# Side-chain changes in a minibinder against an alphaproteobacterial heme-binding protein

The starting design was a 69-residue minibinder that set its first helix and its third and fourth strands against a heme-binding protein from Alphaproteobacteria. All structures and binding effects described here were predicted computationally, and none was measured.

Target sequence: MWTKLVLTTQDARHIMNAARVEATRRRLEVSIAVVDDAGILILLERLEGARLHTPDAATLKARTAAIARTTTATLQGQVSTNPALLSFPGRMPLSGGVPLVFQEHIVGGVGSSGAQPDEDEAVCQAALVALRELPING

Starting binder sequence: SRDAVKEYLKEQIRRFLRVQLGLDDLDIDARYEDRRYRVDVTTEDGDEMYAIAKPDPDDPDLFEPSMKI

Computed backbone of the complex, before any changes:
Amino acid sequence: MWTKLVLTTQDARHIMNAARVEATRRRLEVSIAVVDDAGILILLERLEGARLHTPDAATLKARTAAIARTTTATLQGQVSTNPALLSFPGRMPLSGGVPLVFQEHIVGGVGSSGAQPDEDEAVCQAALVALRELPING
Amino acid sequence: SRDAVKEYLKEQIRRFLRVQLGLDDLDIDARYEDRRYRVDVTTEDGDEMYAIAKPDPDDPDLFEPSMKI
């Protein structure tokens, strides 16, 4: 039996706020999702103007990054040699999902949908930066 | 042929969107431009998505995808 780091709801709000600030600064109409390390949704924010499919897509990107333990941009590059990645239910191997890493542990995932692939990625990277700035002791 | 690749990509995108996002009734168009395939998707509600598939220069059966979803 061993302990693990767990992303709290308050931590999730902190990193969501950073992602929203970045998306707003870029004037993006996106949905942003934060999931735990099992890929279960903690927070979802649909920004003004984000299109109908974006909440589900952002959630799936976040989950995919958390479970696969790599960015969905990396997985997107692998689709050409492993097209089964497109068929696995509950996965979105498309750019815009980033694993949330704290002190070398994956504690969850963040996803963004509704912008260009590099813009969705940048929104997620802002969340990751904010996570890294959290104090170790809480 | 390029026409065969276009139909293949349209079918893959249609299936992907149905399975992952529950989207049906899609208007899907595929084109080959600038050495890449572009597949444009429009939903009944007017949402627009696209996929780009760039053939691998070393293996024409492989594609480098990029999608806005």

On the binder's first helix, Phe16 lay against target Leu86, Met92, Pro93 and Leu94, and Leu21 against target His53, Asp56, Ala57 and Met92. Binder Gln20 hydrogen-bonded to the target backbone at Leu86, Phe88, Gly90 and Arg91. In and beside the third strand, binder Asp45, Asp47 and Met49 met the target segment from Arg51 to His53, while binder Tyr50 hydrogen-bonded to target Gln116. The fourth strand ran past target Gln76, Val79, Leu94 and Ala115, leading to the binder's terminal Ile69.

Each mutant was made from the running best, initially the starting design, and compared with it. All changes were in the binder.

## The first helix and an outer loop

The first mutant changed valine 5 to lysine and aspartate 56 to tryptophan. Put simply, the binder was predicted to hold the target about as before. Position 5, in the first helix, had no lasting target contact with either side chain. In a binder loop, Trp56 reached target Ser80, where the aspartate had made no stable contact, and binder Gln20 came against target Pro89. The added contacts brought no net benefit, and the pair was not retained.

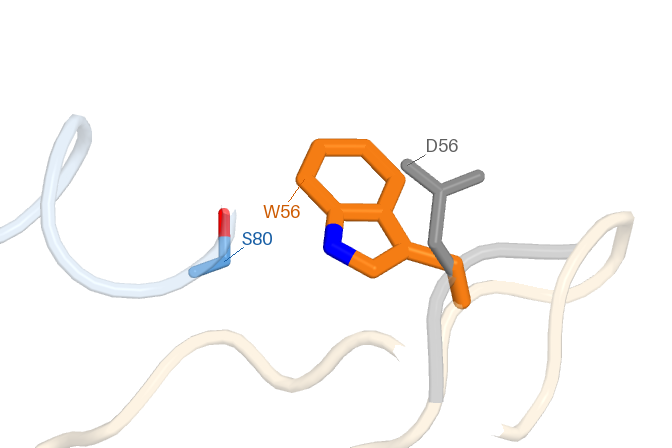
Binder aspartate 56 to tryptophan beside target Ser80, with the old side chain in gray, the new one in orange and the target in blue. Dashes in these pictures mark polar contacts in a single prediction; the description keeps to bonds found in a majority of the models.

Once glutamine 12 was changed to leucine and valine 19 to isoleucine, the binder was predicted to bind more tightly. Neither original helix residue had engaged the target consistently, whereas Leu12 rested on target Leu86 and Ile19 on target Ser87. The new side chains probably extended the nonpolar face around binder Phe16, although their contributions were not separated. This mutant became the running best.

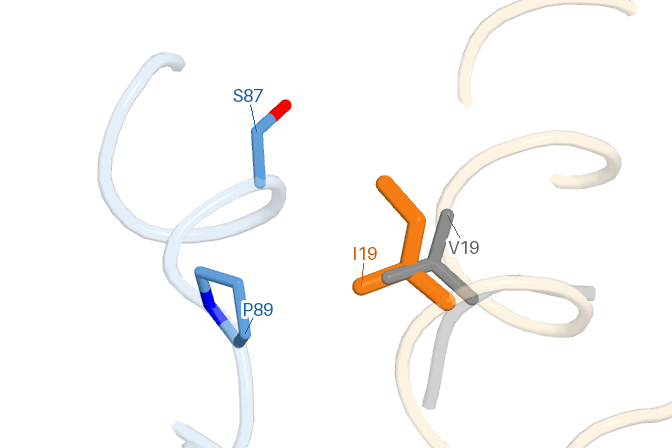
Binder valine 19 to isoleucine, with target Ser87 and Pro89.

## The third strand

The next mutant changed aspartate 47 to leucine and methionine 49 to asparagine. Against the running best, its predicted binding was weaker. Binder Asp47 had lain against target Arg51 and Leu52, hydrogen-bonding to the backbone of Leu52 and His53 and to the His53 side chain, and binder Met49 had also touched that histidine. Neither replacement maintained contact.

The binder shifted, bringing its Leu9 and Leu12 onto target Pro83 and its Phe63 onto target Ser80. Its Ile19 left target Ser87, and its Gln20 and Tyr50 lost their hydrogen bonds to target Leu86 and Gln116, respectively. Leucine's side chain cannot accept hydrogen bonds as aspartate's does, a plausible cause, but the loss of methionine may also have mattered. Both changes were discarded.

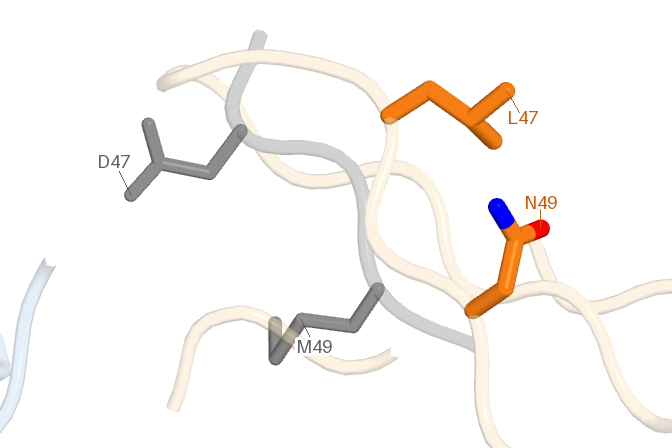
Binder aspartate 47 to leucine and methionine 49 to asparagine, with the old binder laid onto the new pose.

## The helix face toward target Leu86 and Met92

With leucine 21 changed to valine and leucine 62 to histidine, the modelled interaction suffered greatly. Binder Leu21 had fitted against target Asp56, Ala57 and Met92, and binder Leu62, in a loop, against target Thr81. The mutant could not be placed reliably on the target, so its contacts were unknown. Valine is shorter than leucine and less suited to a helix, which may have contributed, but the pair did not isolate that effect.

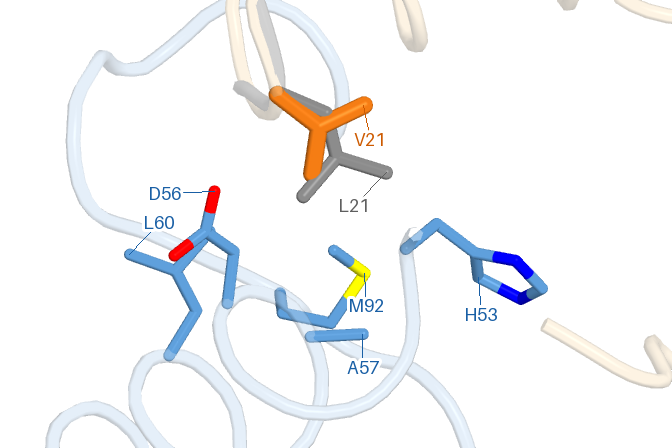
Binder leucine 21 to valine, with target His53, Asp56, Ala57, Leu60 and Met92.

Changing leucine 21 to arginine, on its own, made the predicted hold on the target far weaker. No dependable bound arrangement remained. Although target Asp56 offered an opposite charge nearby, the space beside target Ala57 and Met92 apparently suited a nonpolar side chain of leucine's size much better than a long, charged one. Leucine was kept.

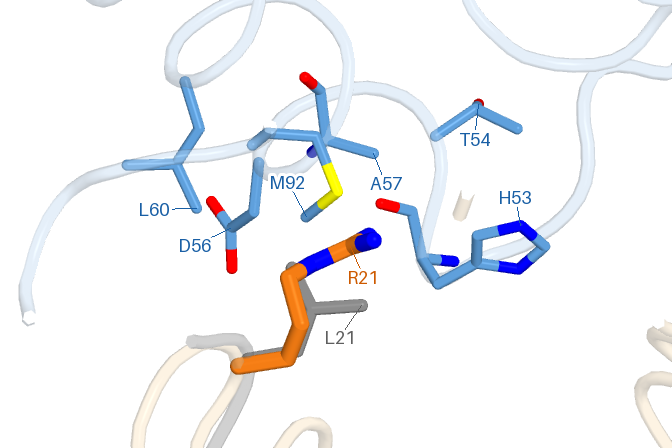
Binder leucine 21 to arginine, laid onto the earlier design's pose near target His53, Asp56, Ala57 and Met92.

When glutamine 20 was changed to tryptophan and methionine 49 to asparagine, the binder was expected to bind far more loosely. Its position on the target became uncertain. The amide of binder Gln20 had bonded to the target backbone between Leu86 and Arg91, a network that a bulky indole would be unlikely to reproduce. Because the methionine touching target His53 was also replaced, the loss could not be assigned to position 20 alone.

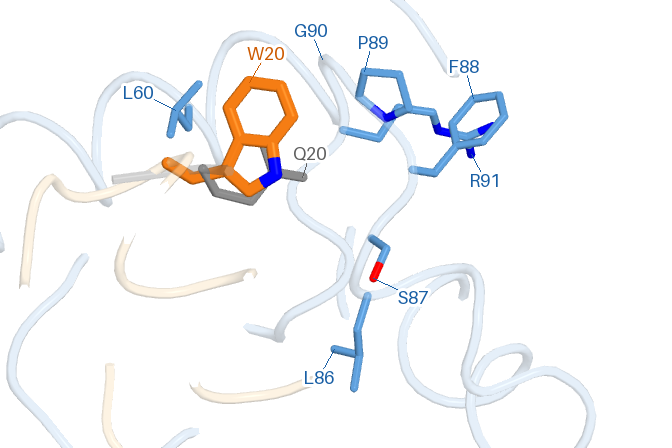
Binder glutamine 20 to tryptophan, with target Leu60 and the stretch from Leu86 to Arg91.

Another mutant changed phenylalanine 16 to histidine and glutamine 20 to proline. Relative to the running best, its computed binding was far weaker, and no trustworthy complex emerged. Histidine put a smaller, more polar ring where phenylalanine had met target Leu86, Met92, Pro93 and Leu94. Proline removed the hydrogen-bonding amide and may have distorted the helix. Either change could have been responsible, and neither was retained.

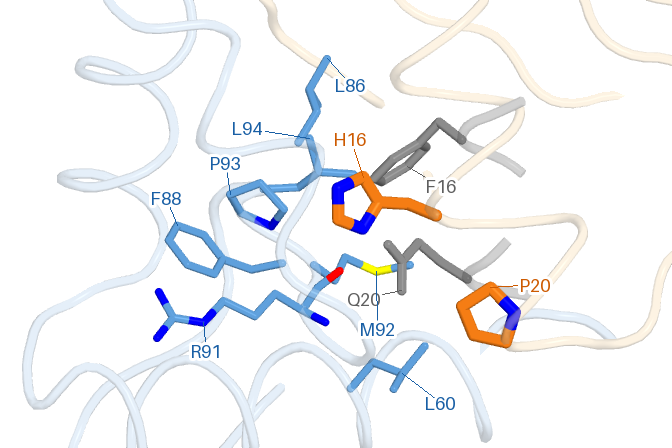
Binder phenylalanine 16 to histidine and glutamine 20 to proline, near target Leu86, Phe88, Arg91, Met92 and Leu94.

## The interface rim and the strands

On changing leucine 62 to serine, the predicted interaction was essentially unaffected. The binder loop gave up its contact with target Thr81, and the small, polar serine only grazed target Ser80. The leucine's contact therefore seemed to contribute little. The running best stayed as it was.

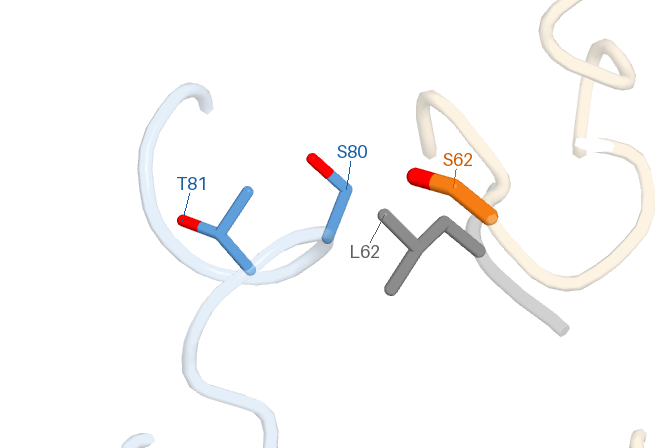
Binder leucine 62 to serine, with target Ser80 and Thr81.

Changing tyrosine 8 to threonine and arginine 15 to lysine left the modelled grip much as before. Binder Tyr8 had only brushed target Pro83, and Thr8 made no persistent contact, nor did either residue at position 15. Binder Ile19 also lost touch with target Ser87, suggesting that these rim contacts carried little weight. The pair was not carried forward.

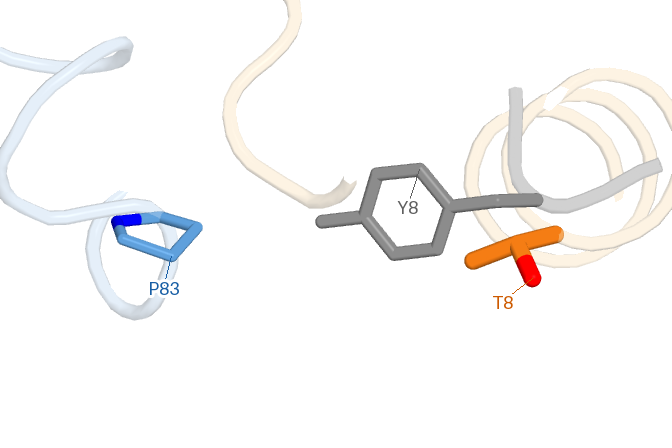
Binder tyrosine 8 to threonine, with target Pro83.

Once serine 66 was changed to leucine and isoleucine 69 to threonine, the binder was predicted to bind more loosely. Binder Ser66 had lightly touched target Gln76 and Pro117, and leucine found no stable partner. Binder Ile69 had rested on target Leu94 while its backbone hydrogen-bonded to target Lys61 and Ser113; threonine merely skimmed target His53, Thr54 and Gly114. The smaller, more polar residue may have left the terminus poorly seated, although an effect of position 66 was not excluded.

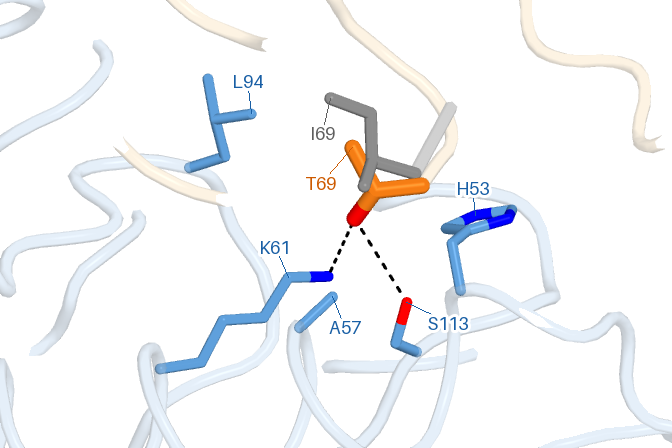
Binder isoleucine 69 to threonine, with target His53, Ala57, Lys61, Leu94 and Ser113.

The next mutant changed leucine 62 to threonine and proline 65 to isoleucine. Against the running best, its predicted binding was far tighter. Binder Thr62 exchanged the contact with target Thr81 for a glancing one with Ser80. In the fourth strand, Ile65 stayed on target Val79 but lost the backbone hydrogen bond to target Gln76. Elsewhere, binder Ile69 gained a backbone-to-backbone hydrogen bond with target Gly114, and binder Phe16 parted from target Pro93.

Isoleucine favors strand geometry more than proline does and may have helped align the terminus. The neutral result with serine at position 62 also pointed toward position 65, but neither change was tested alone. Both entered the running best.

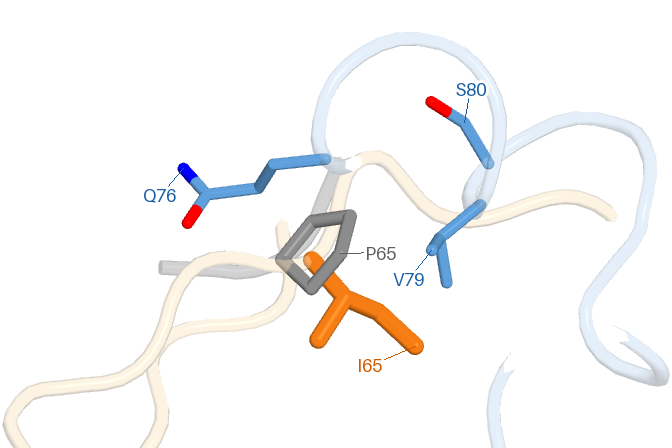
Binder proline 65 to isoleucine, with target Gln76, Val79 and Ser80.

With tyrosine 50 changed to alanine, the computed interaction suffered. The third-strand tyrosine had hydrogen-bonded to target Gln116, whereas alanine, lacking both its reach and its hydroxyl, made no sustained contact. The bond between binder Ile69 and target Gly114 disappeared too, so the tyrosine may also have helped position the terminus. It was kept.

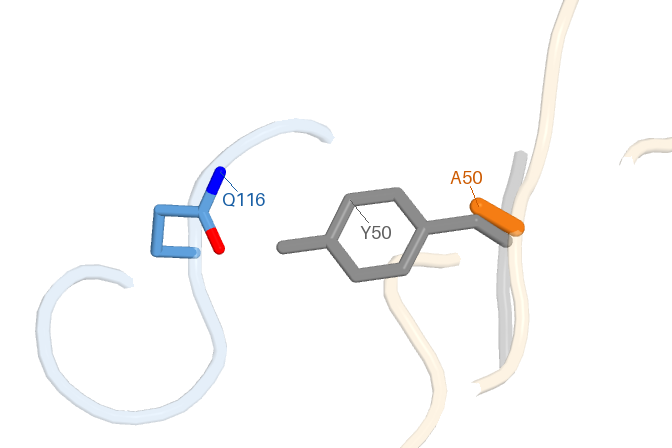
Binder tyrosine 50 to alanine, with target Gln116.

## Along the first helix

Changing arginine 15 to isoleucine was predicted to leave the binder attached about as firmly as before. Both side chains made only marginal contact with target Ser87, so exchanging a charge for a nonpolar group apparently mattered little there. The running best retained arginine.

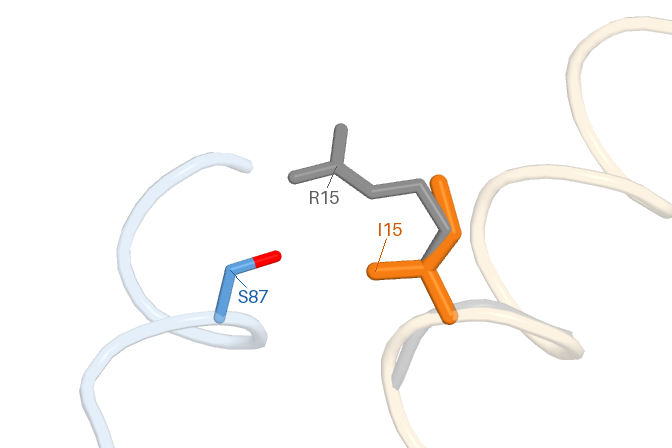
Binder arginine 15 to isoleucine, with target Ser87.

After phenylalanine 16 was changed to tyrosine, the binder was expected to bind far more loosely. Phenylalanine had nestled among target Leu86, Met92 and Leu94, and the mutant had no well-defined placement. The only addition was a hydroxyl, suggesting that this nonpolar patch lacked either room for it or a partner to hydrogen-bond with it. The change was discarded.

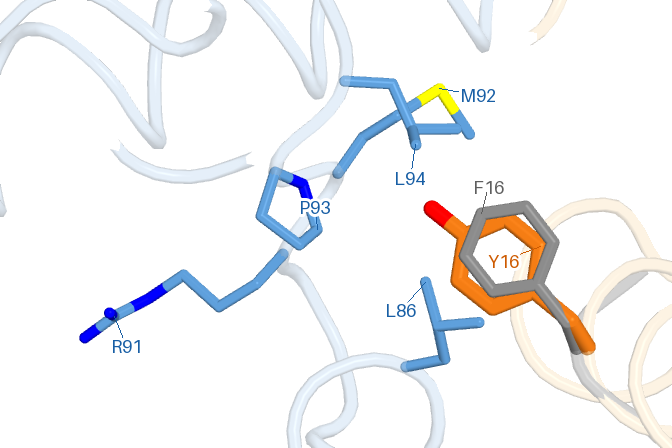
Binder phenylalanine 16 to tyrosine, with target Leu86, Arg91, Met92, Pro93 and Leu94.

With glutamate 7 changed to alanine, the modelled interaction was largely unaffected. Neither residue engaged the target consistently, as would be expected of a helix position outside the interface. Glutamate remained.

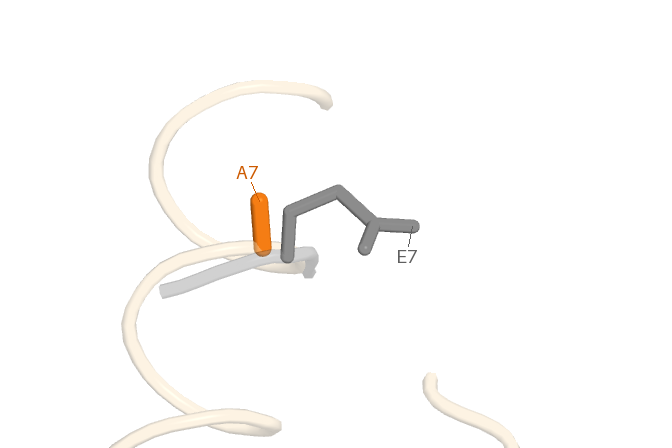
Binder glutamate 7 to alanine, with no target residue close enough to be drawn.

Together, changing leucine 21 to serine and aspartate 45 to leucine made the predicted hold far weaker. Binder Leu21 had contacted target His53, Asp56, Ala57 and Met92, and the binder's loop residue Asp45 had lain against target Leu52. The mutant could not be positioned with any certainty. The effect of position 45 was unresolved, but serine, like valine and arginine, probably failed to supply leucine's combination of shape and nonpolar surface.

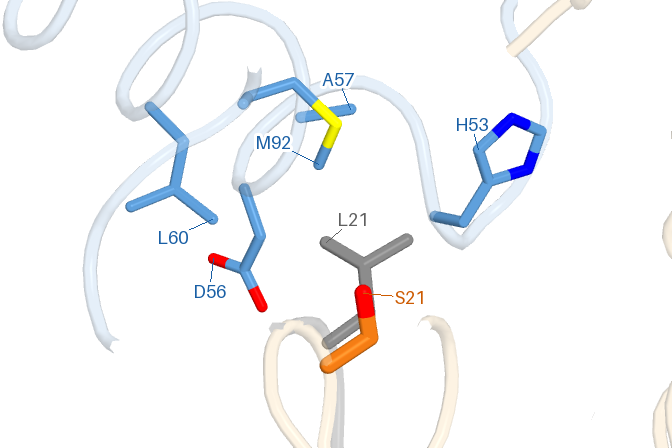
Binder leucine 21 to serine, with target His53, Asp56, Ala57, Leu60 and Met92.

## The binder's termini and the outer loop

When isoleucine 69 alone was changed to glutamine, the binder was predicted to stick less tightly. Gln69 kept the backbone hydrogen bond to target Ser113, bonded to target Lys61 through its side chain instead, and both touched and hydrogen-bonded to target His53. Binder Glu48 also gained a salt bridge with target Arg51. However, the nonpolar contact with target Leu94 and the backbone bond with target Gly114 were lost, and the new polar contacts apparently did not compensate. Isoleucine was kept.

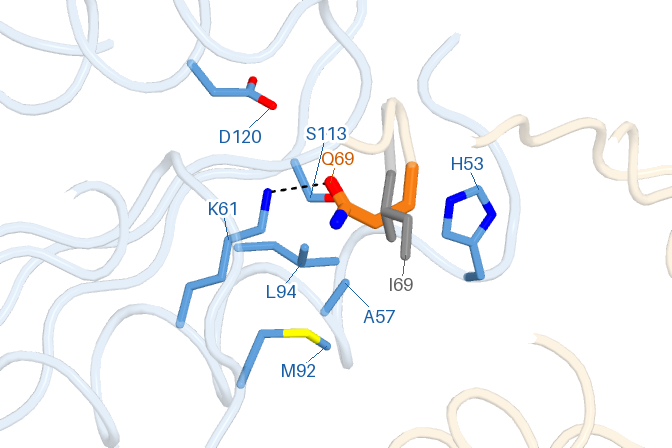
Binder isoleucine 69 to glutamine, near target His53, Lys61, Leu94 and Ser113.

Once valine 5 was changed to lysine by itself, the binder was predicted to bind more tightly. Neither side chain made lasting contact with the target, so the contacts did not explain the gain. Lys5 was carried into the running best.

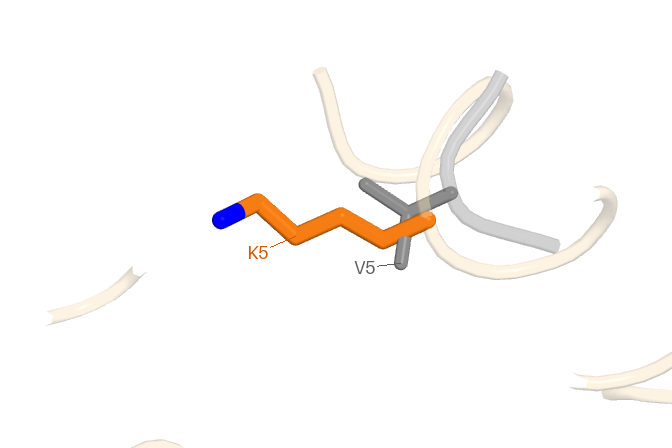
Binder valine 5 to lysine, with no target residue close enough to be drawn.

Aspartate 56 was then changed to tryptophan. Compared with the running best, the mutant's computed binding was tighter, and the change was retained. Where aspartate had no stable contact, the broad indole lay across target Ser80 and Thr81, and the backbone of binder Phe63 gained a hydrogen bond to target Ser80. Lys5 and Trp56 together had been neutral in the starting design, where the tryptophan reached only target Ser80. Their benefit thus appeared to depend on the intervening changes, possibly including removal of binder Leu62 from target Thr81.

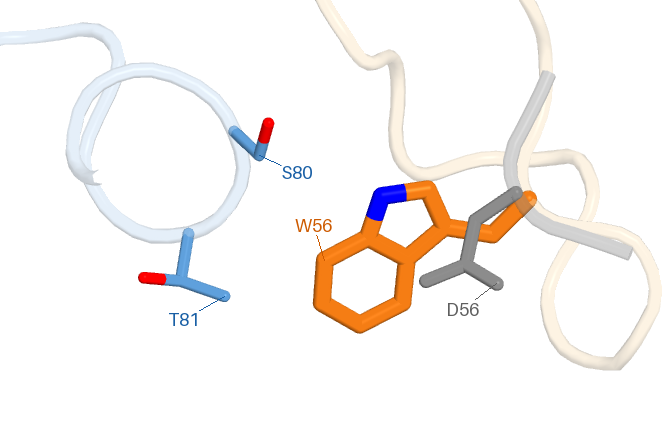
Binder aspartate 56 to tryptophan, with target Ser80 and Thr81.

## The interface as a whole

This last mutant was the best design overall, with predicted binding far stronger than that of the starting design. It carried valine 5 to lysine, glutamine 12 to leucine, valine 19 to isoleucine, aspartate 56 to tryptophan, leucine 62 to threonine and proline 65 to isoleucine, and its interface was modelled with confidence.

Final binder sequence: SRDAKKEYLKELIRRFLRIQLGLDDLDIDARYEDRRYRVDVTTEDGDEMYAIAKPWPDDPDTFEISMKI

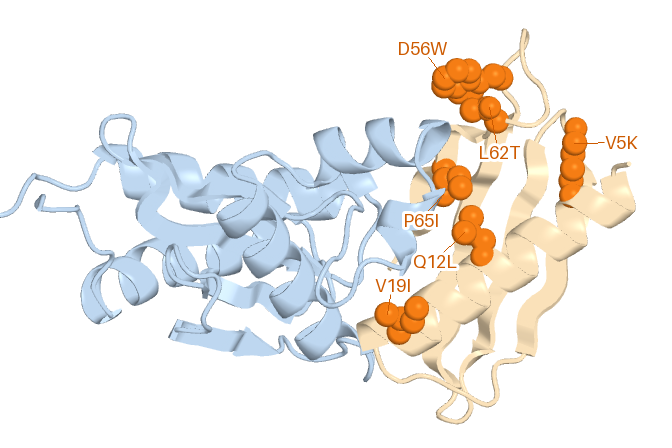
The whole final complex, with the target in pale blue, the binder in pale orange and side chains that differ from the start as orange spheres.

The predictions favored a binder helix presenting phenylalanine at position 16 to target Leu86, Met92 and Leu94, leucine at 21 to target Ala57 and Met92, and glutamine at 20 to the target backbone from Leu86 to Arg91. Leucine at 12 and isoleucine at 19, tested as a pair, extended that face. On the binder's third strand, they favored Tyr50 bonding to target Gln116, and Asp47 together with Met49 beside target His53. Toward the binder's C terminus, they favored threonine at 62 paired with isoleucine at 65, and a nonpolar Ile69 resting on target Leu94 with its backbone bonded to target Lys61, Ser113 and Gly114. In that setting, binder Trp56 and Lys5 each helped, the latter for no evident structural reason.

The predictions disfavored a hydroxyl on the ring at binder position 16, arginine at 21, truncation at 50 and a polar residue at 69. Combined changes that shortened binder Leu21 or removed the hydrogen-bonding side chain of binder Gln20 or Asp47 also fared poorly, whereas positions 7, 8, 15 and 62 tolerated some variation. Overall, they favored preserving the central nonpolar fit and the hydrogen bonds to the target backbone while adding nonpolar surface at the rim.